Nanobody designs against a death-on-curing family toxin

The target is a type II toxin-antitoxin system death-on-curing family toxin from Methanoregula sp.

Target sequence: MSDLSVERVVVIHNDIIEEYGGERGVRDLATIENLIYYRLDCKGTIFYKASIVLHSICTEHPFIDGNKRTAFVVADNLLKDGGYCIQTSNDEVVKFMLEVAQYTHTIASVEKWIKENAFLQTA

Starting nanobody, numbered sequentially along the chain: EVQLVESGGGLVQAGGSLGLSCSASGLISIGYALGWYRQAPGKQREFVARISDEGYIKYADTVKGRFTISRDNAKNTVYLQMNSLKPEDTAVYYCSSLDFIFNRYWGQGTLVTVSS

Every structure and binding outcome here is predicted by computation, and none has been measured.

The first design makes Y32D in CDR1 of the starting nanobody, the initial reference, where the tyrosine rests against target N90. The calculation disfavors it. The variant has no reliable pose, so the loss of the ring's contact is only a possible cause.

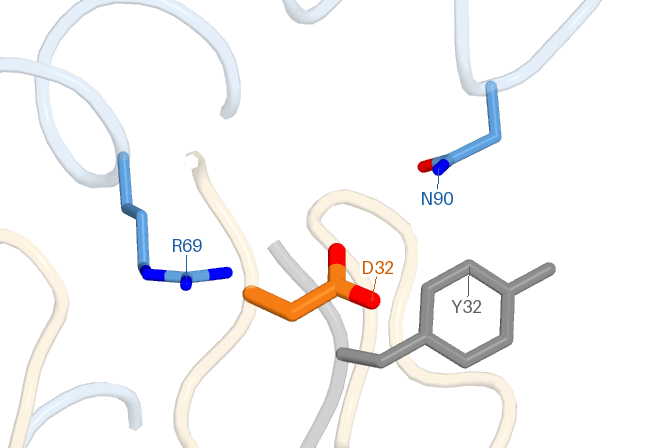
Y32D beside target R69 and N90, with the old side chain gray, the new one orange and target residues blue. The close-ups each come from a single predicted structure, whose polar contacts are dashed; the text goes by what most predictions agree on, which may be fewer bonds.

D99N alters a CDR3 aspartate that touches target N90 and forms a backbone hydrogen bond with target Y20. Predicted affinity falls. The binder cannot be placed with confidence, and since the two side chains are similar in size, the charge may matter in this setting.

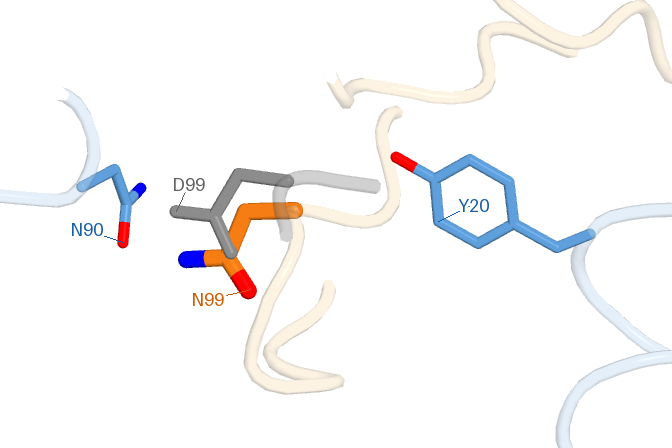
D99N with target Y20 and N90.

In R50D+E54Y+D99S, the same aspartate changes along with two CDR2 residues. Binder R50 lies against target E19 and hydrogen-bonds to the backbone of target E18 and E19, while binder E54 only grazes target K68 and R69. The predicted effect is strongly negative. No dependable complex emerges, and the loss cannot be assigned to any one mutation.

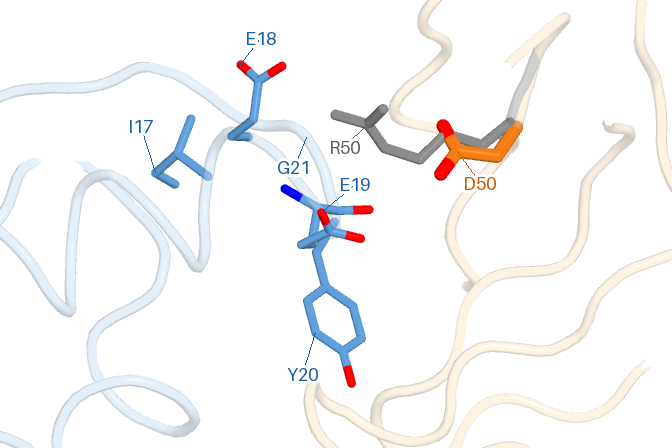
R50D laid onto the reference pose, near target I17 through G21.

I30D+K58Y+I101L changes all three CDRs. In the reference, binder I30 contacts target V94, binder K58 forms a salt bridge with target E18, and binder I101 sits against target F72 and V93. Predicted affinity rises, and this design becomes the reference.

The binder shifts on the target. Its D30 only brushes target L98, while its Y58 lies along target G22 and E23 and hydrogen-bonds to target D65 and the E23 backbone. Binder L101 keeps target F72 and adds contact and a backbone hydrogen bond with target N90. Elsewhere, binder I28 reaches target V94, binder Y32 bonds to target D91, and binder R50 leaves target E18 and E19 for the backbone of target Y20. The new hydrogen bonds may explain the gain, but no single mutation can take the credit.

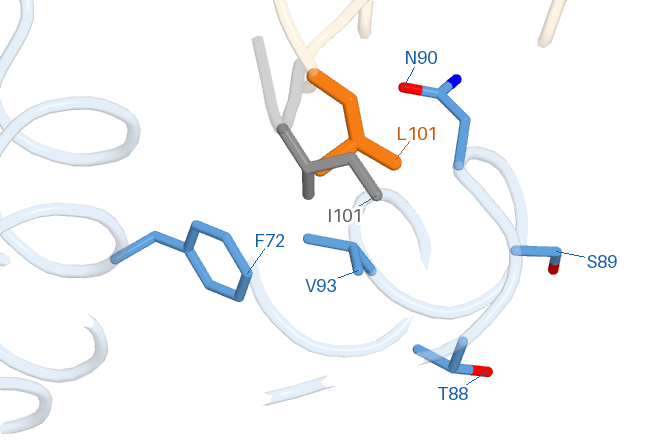
I101L among target F72, T88, S89, N90 and V93.

S52I replaces a CDR2 serine that nestles against target Y20 and hydrogen-bonds to it and to target D65. The mutation is expected to hurt badly. There is no trustworthy pose to inspect, but a branched hydrocarbon cannot make those bonds and probably crowds the site.

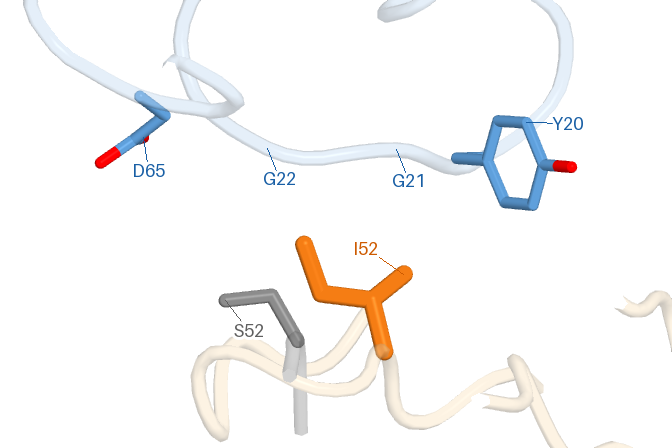
S52I near target Y20, G21, G22 and D65.

R50V removes an arginine that now lies over target Y20 and G21 and hydrogen-bonds to their backbone. The calculation strongly favors it, and V50 is carried forward. The valine keeps contact with target Y20, binder framework residue F47 meets target G21, and binder D53 settles against target R69, although binder Y32 loses its bond to target D91. A compact nonpolar side chain probably lets the surfaces fit more closely and avoids the cost of partly burying a charge.

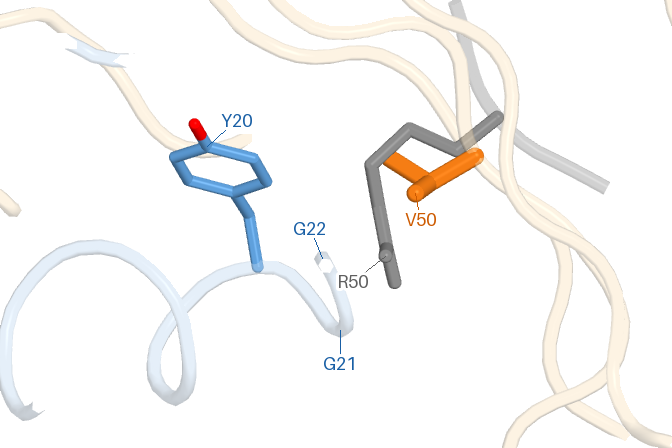
R50V beside target Y20, G21 and G22.

Y32D is tried again on this reference, where the tyrosine has only a glancing contact with target R69. This time it is expected to help, and it joins the reference. The aspartate itself just skims target R69 and N90, but binder G31 and F100 gain backbone hydrogen bonds with target R69. A smaller, negative neighbor may help that arginine settle against the binder. The contrast with the first design suggests that the ring becomes dispensable once it has little contact to lose.

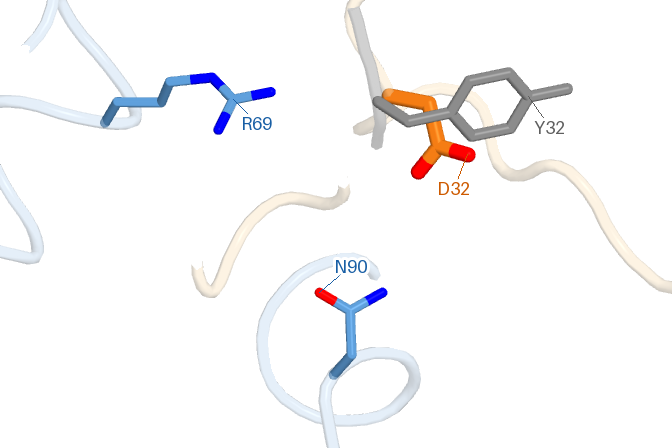
Y32D with target R69 and N90.

Y56K exchanges a CDR2 tyrosine that leans on target I64 and D65 and hydrogen-bonds to the I64 backbone. The predicted effect is negative. Lysine still reaches both residues, but the hydrogen bond disappears, and binder V50 loses target Y20 while binder E54 gains contact with target D65. A positive charge near that aspartate apparently does not make up for the ring and its hydroxyl.

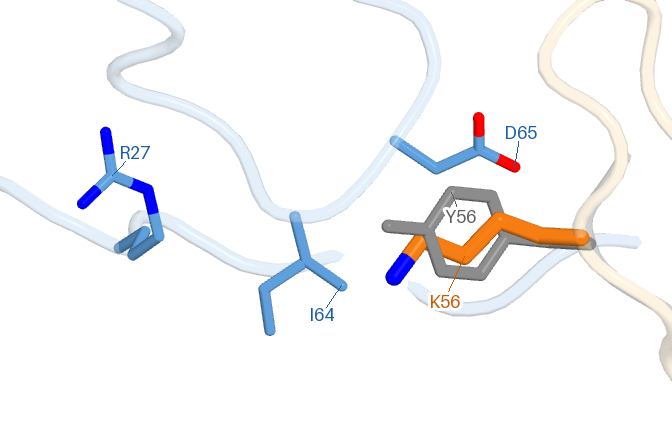
Y56K near target R27, I64 and D65.

E54I changes a glutamate that, in the current reference, sits against target G66, hydrogen-bonds to the backbone of target G66, N67 and K68, and forms a salt bridge with K68. It also lies close to the like charge of target D65. Predicted affinity falls sharply. No convincing pose remains, which suggests that those polar bonds are worth much more than relief from the repulsion.

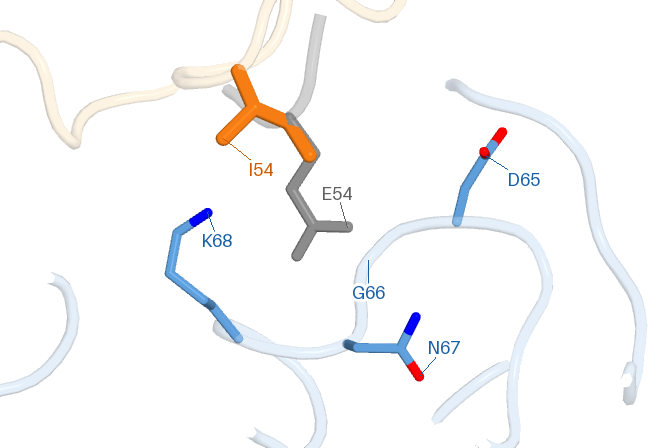
E54I beside target D65, G66, N67 and K68.

E54Y puts an aromatic ring in place of the same glutamate, with its bonds to target G66 through K68. It is heavily disfavored by the calculation. The binder's placement is again uncertain, and a hydroxyl on a bulky ring is probably a poor substitute for a carboxylate that can accept hydrogen bonds from successive backbone amides.

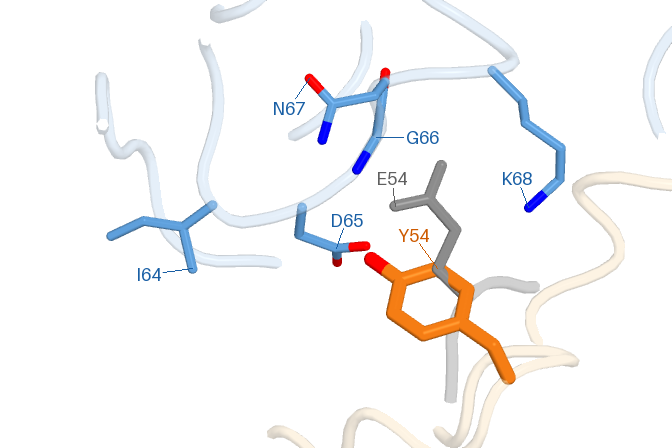
E54Y laid onto the reference pose, with target I64 through K68.

D99N returns, with the aspartate still touching target N90 but now making its backbone hydrogen bond with target R69. Predicted affinity is essentially unchanged, and the reference keeps D99. Asparagine preserves both contacts, so the charge seems unimportant in this pose, although the same mutation is disfavored in the starting design.

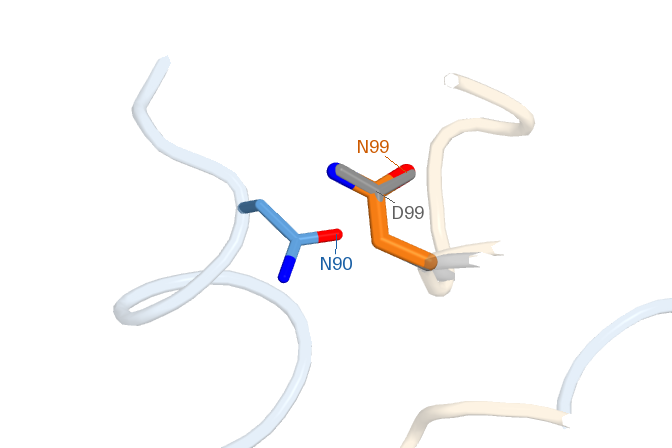
D99N next to target N90.

Y58F removes the hydroxyl from the tyrosine that covers target G22 and E23 and hydrogen-bonds to target D65. A large drop in predicted affinity follows. The ring now contacts target G21 and G22, and the bond to D65 is gone. Because only the hydroxyl differs, that bond very likely matters, perhaps also by holding the ring in position.

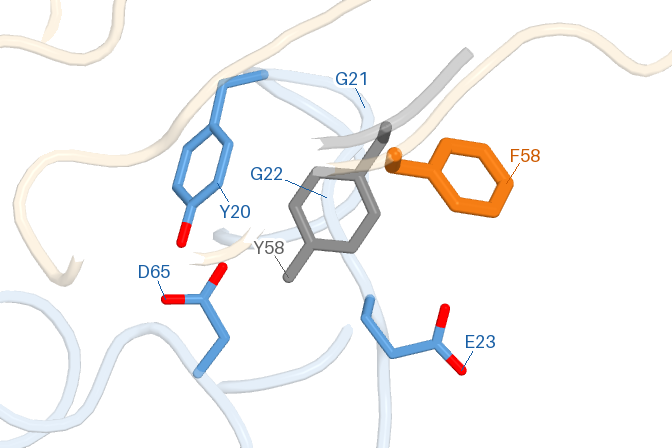
Y58F with target Y20 through E23 and D65.

L98H replaces a CDR3 leucine that fits against target E19 and Y20 and has a backbone hydrogen bond with target R69. The calculation strongly disfavors this design. Histidine retains only the contact with target Y20, suggesting that a flat, polar ring fills this space less well than leucine.

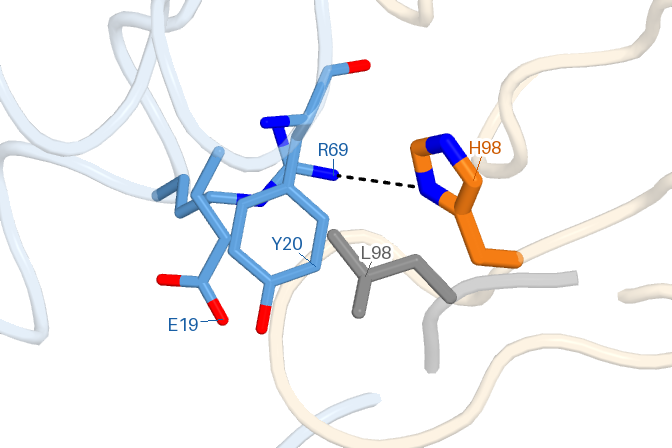
L98H among target E19, Y20 and R69.

E54Q turns the glutamate bonded to target G66, N67 and K68 into a neutral amide of almost the same shape. It is expected to hurt severely. Like isoleucine and tyrosine here, glutamine yields no reliable complex. Together, these designs point to the negative carboxylate as the feature that suits the target's backbone and lysine.

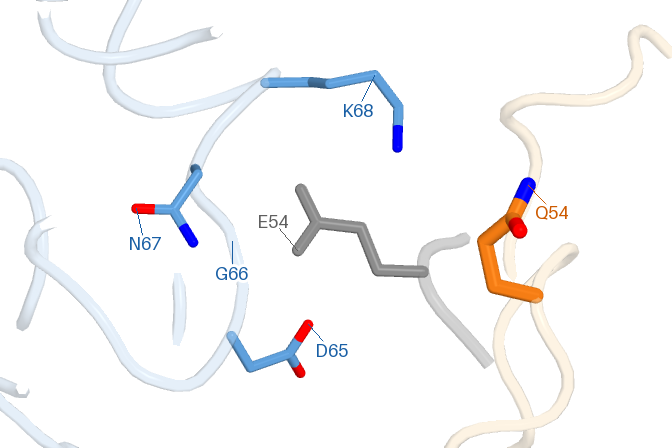
E54Q laid onto the reference pose, beside target D65 through K68.

L98W enlarges the leucine that contacts target E19, Y20 and R69. The predicted effect is large and negative. Tryptophan keeps those contacts and even adds a hydrogen bond to the target E19 backbone, while binder F102 loses contact with target R69. The bulk may disturb the neighboring part of CDR3, but the contacts do not fully explain so large a loss.

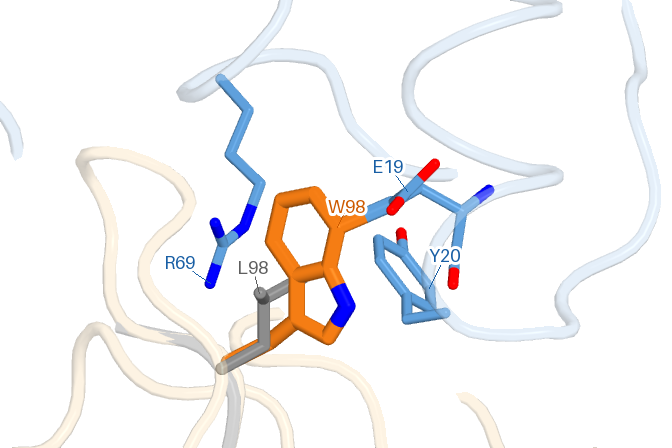
L98W with target E19, Y20 and R69.

S52P+Y56P+Y58V changes three CDR2 residues that surround target D65 and also contact target Y20, I64, G22 and E23. Predicted affinity falls steeply. Binder P52 lies against target G21 and G22, binder P56 scarcely reaches target G22 and D65, and binder V58 makes no consistent contact. Binder D99 and F102 gain contacts with target Y20, but binder F47 loses target G21 and binder D53 loses its salt bridge with target K68. Both the missing hydroxyls and the backbone constraints of proline may contribute, and this design cannot separate them.

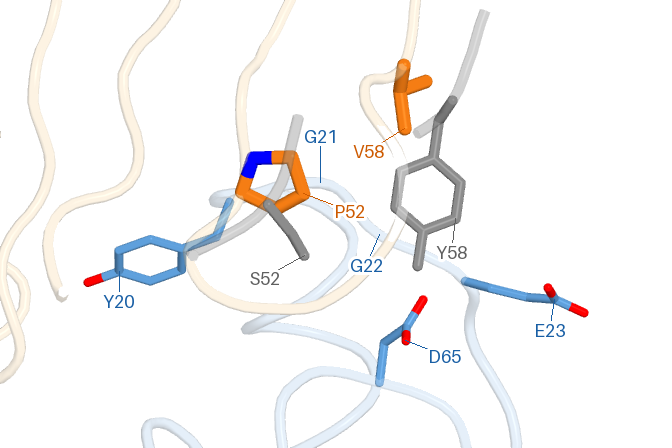
S52P and Y58V near target Y20 through E23 and D65.

The best design overall carries I30D+Y32D+R50V+K58Y+I101L. The calculation favors it by a wide margin over the start, and its interface is predicted with confidence.

Final sequence: EVQLVESGGGLVQAGGSLGLSCSASGLISDGDALGWYRQAPGKQREFVAVISDEGYIYYADTVKGRFTISRDNAKNTVYLQMNSLKPEDTAVYYCSSLDFLFNRYWGQGTLVTVSS

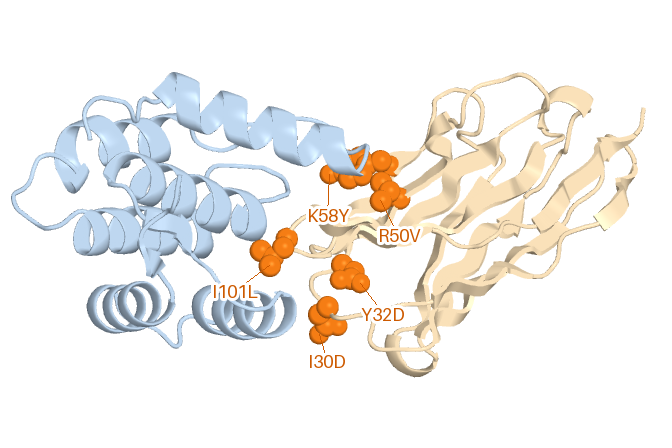
The whole final complex, with the target pale blue, the binder pale orange and side chains that differ from the start as orange spheres.

The predictions favor a binder whose CDR2 makes precise polar contacts with target I64 through R69. Binder position 54 calls for glutamate, which engages the backbone of target G66 through K68 and the lysine's charge, while binder D53 pairs with target K68 and R69. Hydroxyl-bearing residues complete this patch: a small serine at 52 and a tyrosine at 58 bond to target D65, and a tyrosine at 56 bonds to the target I64 backbone.

Around target Y20, the preference is for aliphatic side chains of modest size, with valine at binder position 50 and leucine at 98. Binder F100, L101 and F102 cover the nonpolar surface formed by target I16, F72, V73, V93, V94 and M97, while backbone hydrogen bonds tie CDR3 to target R69 and N90. The case for these three hydrophobic residues rests on modelled contacts, since none is mutated alone.

The calculations argue against removing the charge at binder position 54, dropping the hydroxyl at 58, or placing isoleucine at 52, lysine at 56 or an aromatic ring at 98. Preferences at 32 and 99 depend on the surrounding design. Aspartate at 32 is favored only in the later setting, with the shifted pose and V50, so a mutation rejected in one pose can deserve another look when its contacts change.